User: A tryptophan on a strand, flanked by helical isoleucines and several lysines, marks this site on CheY, the chemotaxis response regulator from Bacillaceae. I have an 87-residue helical minibinder against it.

Target: MYQVLFCDDNETFRNQLYNILKKSGKFKVLGFESGGELIRFYKTEPKTIQNEHLIFIDCVMIDMSGFDTLQRILEFNPEAIVIMMTGKHQKNIIDGIKLGAKWFIWKPFEEKNIKEALGKFNFIRENL

Starting binder: SYDYEKMIKENLSEEAYKALLKFVKKELKKVKVEDVEDNAFDIAEKVADEVIEELGDDLDFDEISDFALLLITVLLMNPEKYEKFIN

In silico complex, binder last:
Amino acid sequence: MYQVLFCDDNETFRNQLYNILKKSGKFKVLGFESGGELIRFYKTEPKTIQNEHLIFIDCVMIDMSGFDTLQRILEFNPEAIVIMMTGKHQKNIIDGIKLGAKWFIWKPFEEKNIKEALGKFNFIRENL
Amino acid sequence: SYDYEKMIKENLSEEAYKALLKFVKKELKKVKVEDVEDNAFDIAEKVADEVIEELGDDLDFDEISDFALLLITVLLMNPEKYEKFIN
């Protein structure tokens, strides 16, 4: 079963994103409040399951930055599909691309932005 | 490494992709490379306006602008590719 993982230390954004993702397709949705929690969970998954995840990571988090989190995920699985959630700063895009992010969502985001990202990676409304 | 150009191409019609390349090239030629990074969002939005003006109302401005920005960013990260793209 495909899973969508996301990480943001802001409870309001976590709840908003969870509700959008839950409605958007037939996949399991797991939210994390820190990069460390996401990484600990990701390490417990079999490699074949890790390749079926789509991961949303907020660029700015207090304990561990989204870029550090991205880097550590890709060290475990270079094939991971990570979408960064970021403010409009060119450096965030440059840093994310250097580390291997696959796409970016500008904050503040709306439901359409999330659904478009899901569509780009075939995670939305697929009748498989 | 991930092929961002292929991803962009696969998410746009052939006409939209060709227009994207044309207008990104057009706008980058107007600006010195050292000035592109600070203006990348404005350039991307101008490109999106031009693509939609040429191809019509079924295109999403935000989506085209995002693809333009990604392409500009990838080009900035590879000076040899940037020079080849412009020339």

How do they meet?

Model: Structures and outcomes alike are computed here, with no assay behind them. The binder's fifth helix lies across target Trp103, Trp106, Ile93, Ile94 and Ile97, with other helices around the rim. Replacements are always in the binder, and every residue we discuss from position 81 upward is the target's.

User: Binder loop residue Tyr2 touches target Lys102, Ala40 in helix 4 grazes Gln90, and Asp62 in helix 5 pairs with Lys112. Does Y2S/A40L/D62L strengthen or weaken the complex?

Model: It is predicted to weaken it. No reliable placement emerges. Losing the ring or the salt bridge could matter, as could the bulk at 40, but their effects can't be separated.

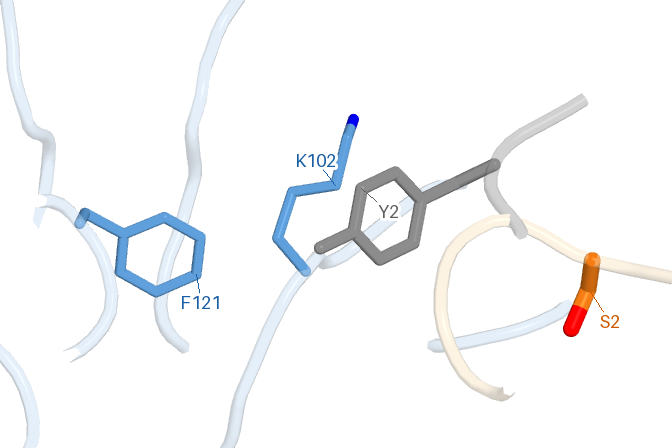
Y2S overlaid on the earlier pose, with the old side chain gray, the new one orange, and target Lys102 and Phe121 blue. Dashes in these pictures mark polar contacts in a single prediction; only those that persist from model to model count as bonds in the text.

User: Is Y2I, changing only that tyrosine beside target Lys102, worth pursuing?

Model: No, it is predicted to bind far worse. Its pose is uncertain, though perhaps a branched isoleucine cannot lie along the lysine as a flat ring does.

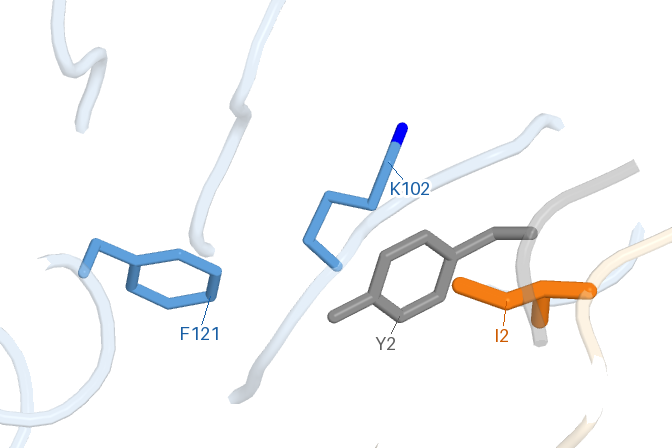
Y2I overlaid on the earlier pose, near target Lys102 and Phe121.

User: Binder Glu37 in helix 3 meets target Gln90 and Ile94, Glu45 in helix 4 brushes Lys88, and Glu63 in helix 5 pairs with Lys120. True or false: E37Q/E45L/E63D makes a weaker binder.

Model: True, much weaker in the prediction. Two charges go and a third has less reach, but without a dependable pose the cause stays open.

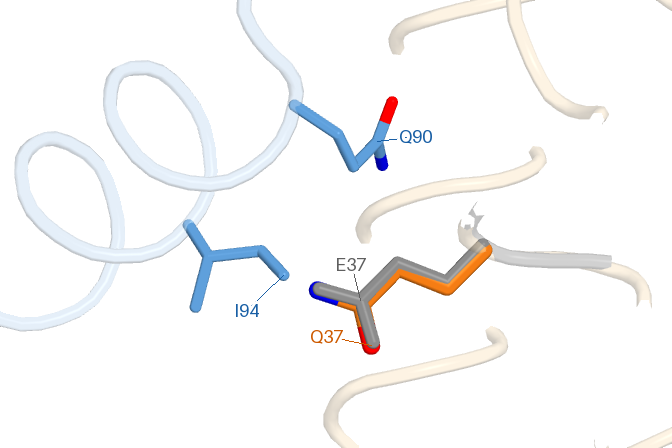
E37Q overlaid on the earlier pose, near target Gln90 and Ile94.

User: Binder Asp66 in helix 5 rests against target Trp103 and hydrogen-bonds to Trp106. Would D66L make the binder better?

Model: Probably, yes, and it becomes the running best. Leucine contacts both tryptophans and Phe104, while binder Asp62 now meets target Lys88 and Trp106. Covering this aromatic patch with hydrocarbon, and no longer stripping water from a charge, likely outweighs the lost hydrogen bond.

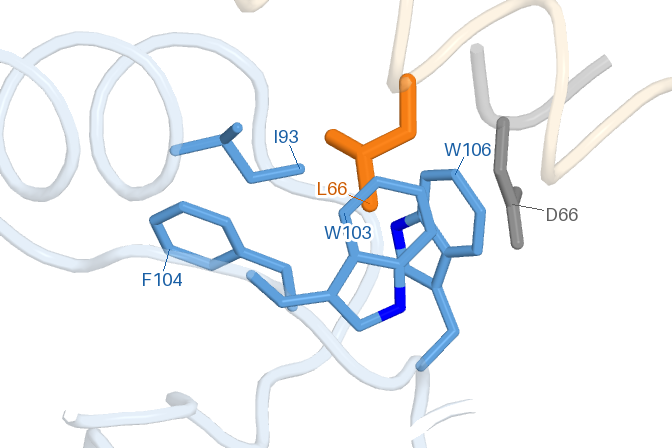
D66L among target Ile93, Trp103, Phe104 and Trp106.

User: Binder Met7 in helix 1 touches target Trp103, Phe41 in helix 4 touches Gln90, and Leu66 covers the aromatic patch. Before I order M7F/F41L/L66G, does it hurt binding?

Model: Yes, predicted binding suffers badly. Phe7 keeps Trp103, but Leu41 only grazes Lys88 and Gly66 hardly reaches Trp106. Glycine is my suspect, since it uncovers the patch and destabilizes helices, though it isn't tested alone.

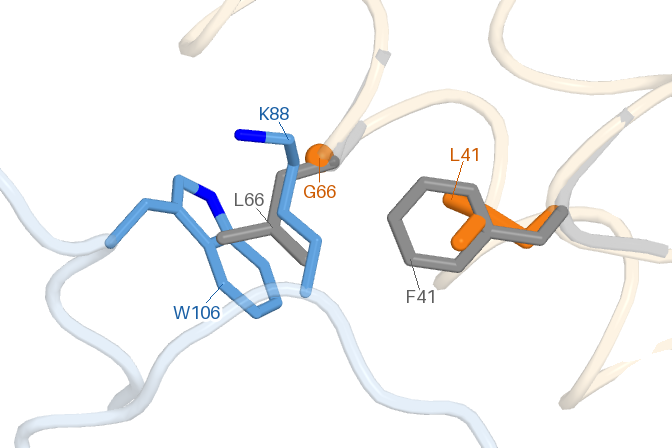
L66G and F41L near target Lys88 and Trp106, with the old binder overlaid on the new pose.

User: Binder Phe67 in helix 5 lies against target Trp103 and Lys120. Does F67L strengthen or weaken the complex?

Model: It weakens the modelled complex. Leucine keeps Trp103 but loses Lys120, and binder Asp62 and Glu63 lose their tryptophan contacts. A flat ring may fit this space better.

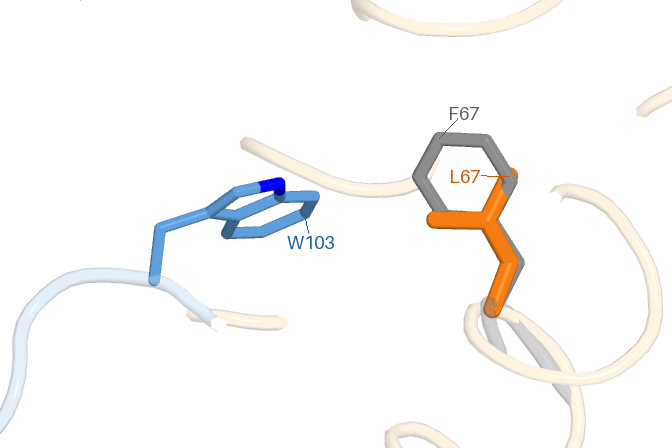
F67L beside target Trp103, with the old binder overlaid on the new pose.

User: In helix 5, binder Glu63 and Phe67 both touch target Trp103 and Lys120, while Leu70 spans Ile97 and Trp103. Is E63D/F67Y/L70D worth pursuing?

Model: No, expected binding is far worse, and the binder cannot be placed reliably. Burying a carboxylate at 70 is a plausible cause, but the other replacements may contribute.

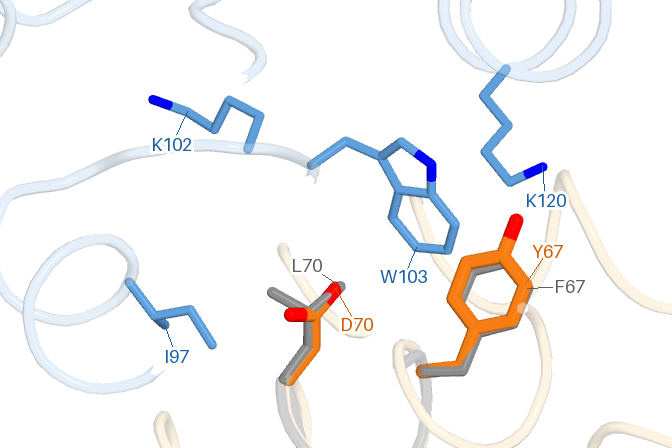
L70D and F67Y overlaid on the earlier pose, near target Ile97, Lys102, Trp103 and Lys120.

User: Binder Tyr4 in helix 1 touches target Lys102 and hydrogen-bonds to the Ala101 backbone. True or false: Y4E weakens binding.

Model: False; predicted binding barely shifts. Glutamate forms a salt bridge with Lys102, apparently an even trade for the tyrosine's contacts. The running best still carries only D66L.

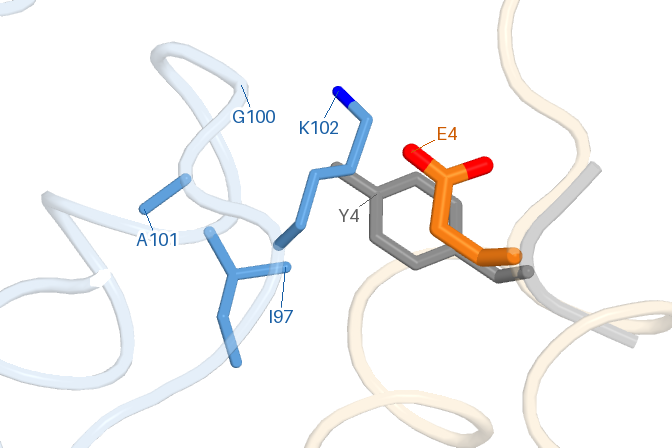
Y4E near target Ile97, Ala101 and Lys102.

User: Binder Asp62 pairs with target Lys88 and touches Trp106. Would D62F make the binder better?

Model: Probably not; it looks worse. Phenylalanine keeps Trp106 but gives up the salt bridge, suggesting that charge is worth more than a ring at this edge of the patch.

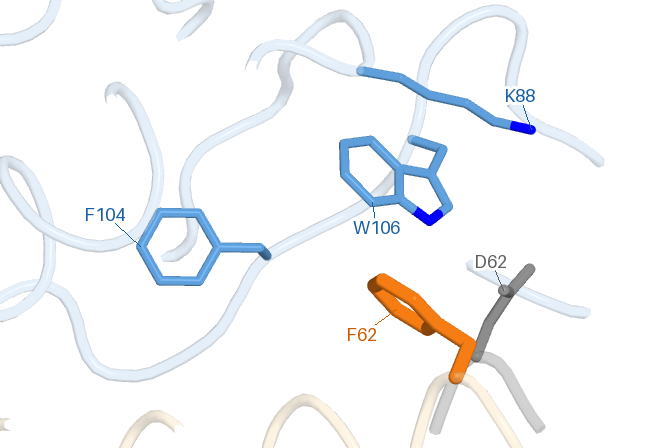
D62F near target Lys88, Phe104 and Trp106.

User: Binder Thr73 in helix 5 sits against target Ile97. Before T73I goes on the order sheet, does it hurt binding?

Model: No, it is predicted to help, and it joins the running best. Isoleucine reaches both Ile94 and Ile97. It keeps threonine's branching but swaps the hydroxyl for a longer nonpolar arm, which likely suits this greasy helix face.

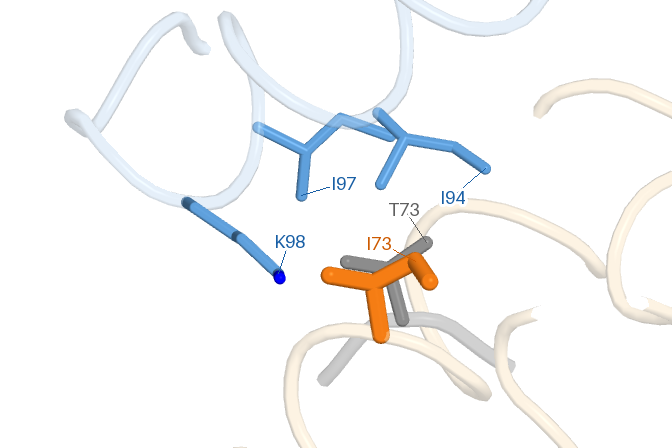
T73I beside target Ile94, Ile97 and Lys98.

User: Binder Asn11 in helix 1 touches target Lys120. Does N11D strengthen or weaken the complex?

Model: Neither, by prediction, so it isn't kept. Aspartate makes a salt bridge with Lys120, but an ion pair at the rim may gain little over contact with water.

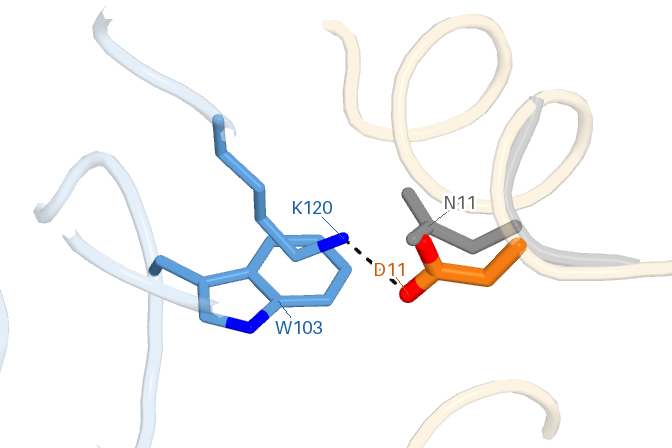
N11D near target Trp103 and Lys120, with the old binder overlaid on the new pose.

User: Binder Val36 in helix 3 and Phe61 in helix 5 make no lasting target contact, while Leu69 meets target Ile97. Is V36I/F61Y/L69F worth pursuing?

Model: No, computed binding is much worse. Phe69 trades Ile97 for Gln90, Ile93 and Ile94, and binder Glu37 loses its salt bridge to Lys98. The ring may crowd its neighbors, or the other replacements, still off the interface, may disturb the fold.

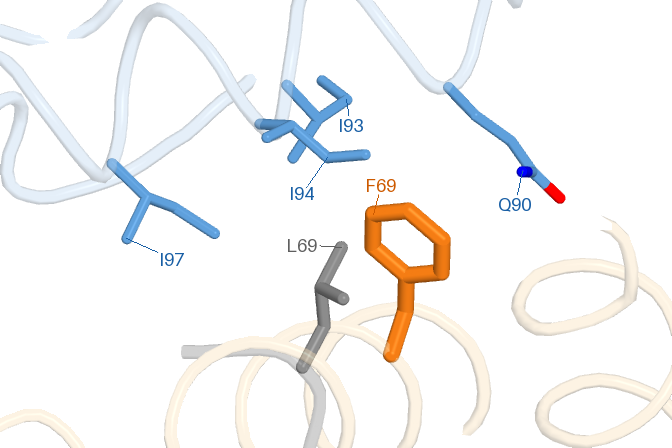
L69F among target Gln90, Ile93, Ile94 and Ile97.

User: Binder Met77 in helix 5 leans on target Lys98. True or false: M77D weakens binding.

Model: True, according to the prediction. Despite its opposite charge, aspartate holds no stable contact with the target. It is probably too short, whereas methionine can reach the lysine's hydrocarbon stem.

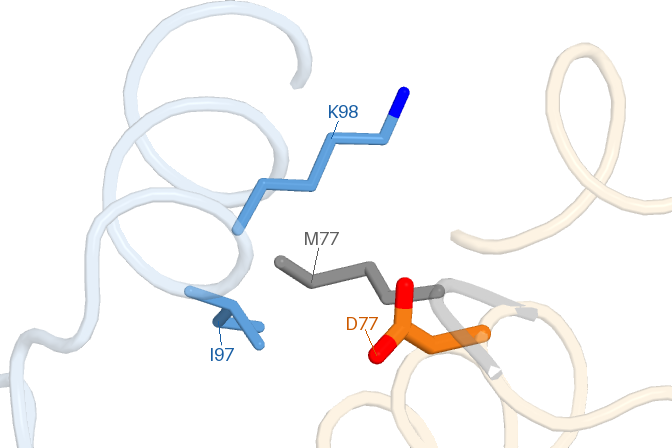
M77D near target Ile97 and Lys98.

User: Binder Phe41 now touches target Gln90, Ile93 and Ile94. Would F41L alone make the binder better?

Model: Probably not; it looks unchanged, and Phe41 stays. The pose shifts, bringing Leu41 to Lys88 and binder Tyr4 and Met7 to Trp103, which may offset the losses. This adds to the suspicion of glycine in M7F/F41L/L66G.

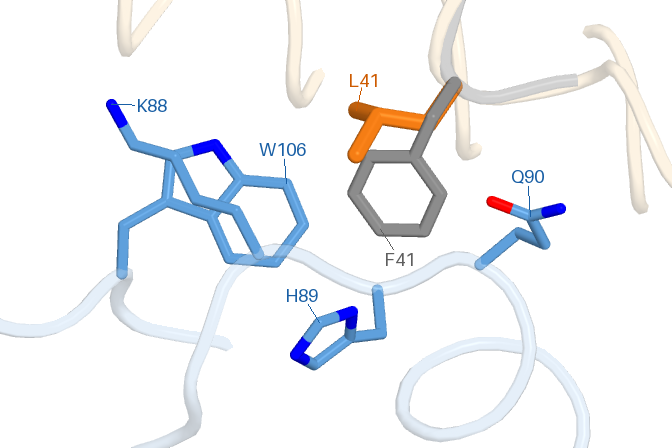
F41L near target Lys88, His89, Gln90 and Trp106, with the old binder overlaid on the new pose.

User: Binder Tyr2 touches target Ile81 and Lys102, Leu66 meets Trp103 and Phe104, and Leu69 meets Ile97. Before I order Y2M/L66R/L69I, does it hurt binding?

Model: Yes, modelled binding drops sharply. Met2 moves to Phe121, while Arg66 and Ile69 both lie against Phe104 and Trp106, leaving Trp103 and Ile97 respectively. Returning a charge to 66 may be costly, but no replacement is isolated.

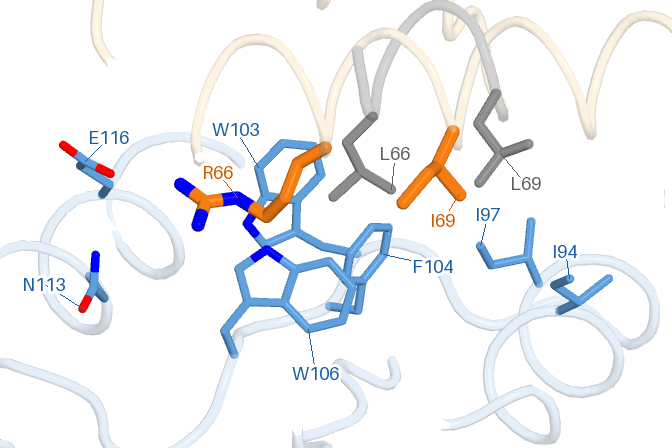
L66R and L69I near target Ile97, Trp103, Phe104 and Trp106.

User: Binder Tyr4 currently touches just target Lys102. Does Y4Q strengthen or weaken the complex?

Model: It strengthens the predicted complex and enters the running best. Glutamine keeps that contact and hydrogen-bonds to the Lys102 backbone, while binder Met7 gains Trp103. Its amide can donate a hydrogen bond, which might explain why it helps where glutamate doesn't.

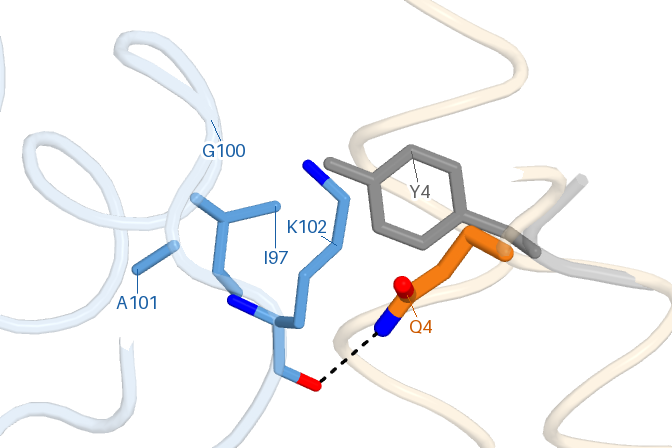
Y4Q near target Ile97, Ala101 and Lys102.

User: Binder Met7 touches target Trp103, Lys120 and Phe121, Glu10 in helix 1 hydrogen-bonds to Asn122, and Phe67 meets Trp103 and Lys120. Is M7F/E10D/F67H worth pursuing?

Model: Yes, it is predicted to bind better, and all three carry forward. Phe7 keeps methionine's partners, His67 keeps only Trp103, and Asp10 loses contact. Binder Gln4 also loses its backbone hydrogen bond. The contacts don't readily explain the gain; perhaps Phe7 fills its space better while histidine preserves the flat ring that leucine lacks.

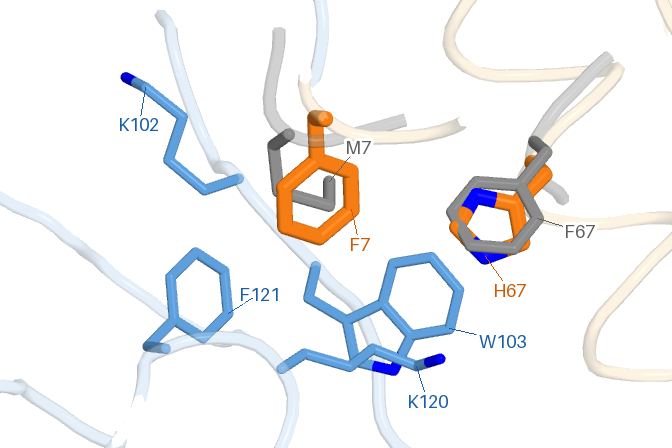
M7F and F67H near target Trp103, Lys120 and Phe121.

User: Binder Glu37 touches target Ile94 and pairs with Lys98, Leu70 spans Ile97 and Trp103, and Met77 meets Lys98. True or false: E37S/L70I/M77E weakens binding.

Model: True, and the predicted loss is large. There is no trustworthy pose to read. The lost charge at 37, altered branching at 70 and acid at 77 could each contribute.

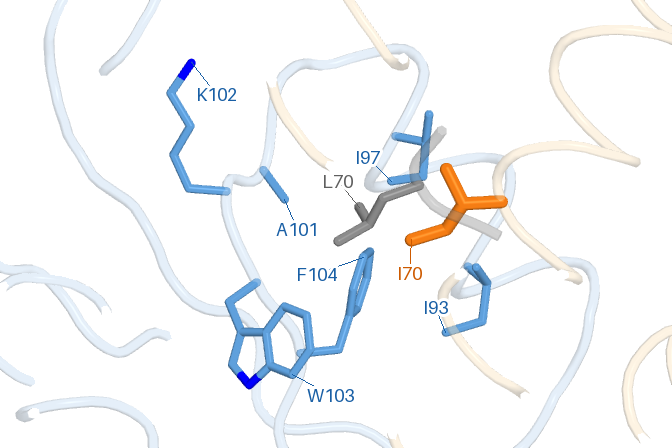
L70I overlaid on the earlier pose, near target Ile93, Ile97, Trp103 and Phe104.

User: Binder Phe41 touches target His89, Ile93 and Ile94, Glu63 meets Trp103 and pairs with Lys120, and Ile73 covers Ile94 and Ile97. Would F41V/E63L/I73V make the binder better?

Model: Probably not; it looks far worse. Val41 reaches only Gln90, Leu63 touches Trp103 and Glu116 without a salt bridge, and Val73 keeps both isoleucines. Smaller side chains and the missing ion pair may add up.

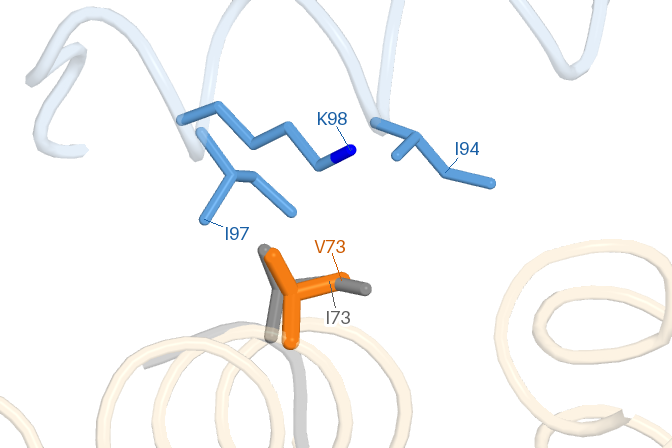
I73V beside target Ile94, Ile97 and Lys98.

User: Which design is best overall?

Model: The one carrying Y4Q/M7F/E10D/D66L/F67H/T73I. It is predicted to bind far better than the start, with a confidently modelled interface.

Its sequence: SYDQEKFIKDNLSEEAYKALLKFVKKELKKVKVEDVEDNAFDIAEKVADEVIEELGDDLDFDEISLHALLLIIVLLMNPEKYEKFIN

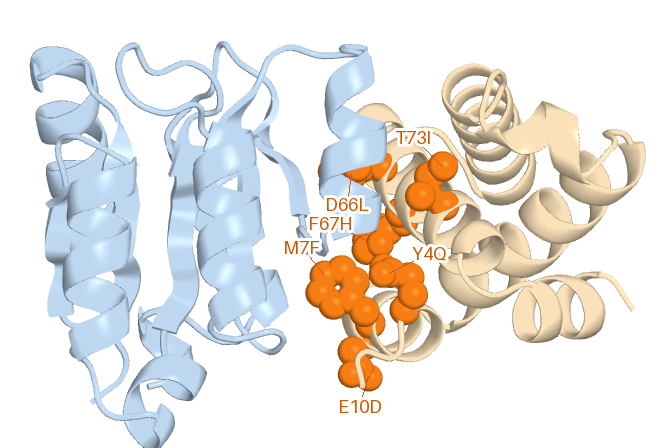
The final complex, with the target pale blue, the binder pale orange and side chains that differ from the start as orange spheres.

User: What does this target want from a binder?

Model: The predictions favor a nonpolar helix face along the target's aromatic strand and neighboring isoleucines. Binder Leu66 covers target Trp103, Phe104 and Trp106, and Ile73 covers Ile94 and Ile97; each helps as a single replacement. Leu69 and Leu70 lie between them, against Ile97. Rings at binder 7 and 67 flank Trp103, though Phe7 and His67 are supported only as part of a group. Position 41 accepts phenylalanine or leucine.

At the rim, they favor side chains that reach the target's lysines: Tyr2 and Gln4 near Lys102, Met77 along Lys98, and acids at 37, 62 and 63 paired with Lys98, Lys88 and Lys120 respectively. Extra acids at 4 or 11 bring no predicted gain. The predictions argue against isoleucine at 2, phenylalanine at 62, leucine at 67 and aspartate at 66 or 77, and, less certainly, against glycine or arginine at 66 and a charge at 70.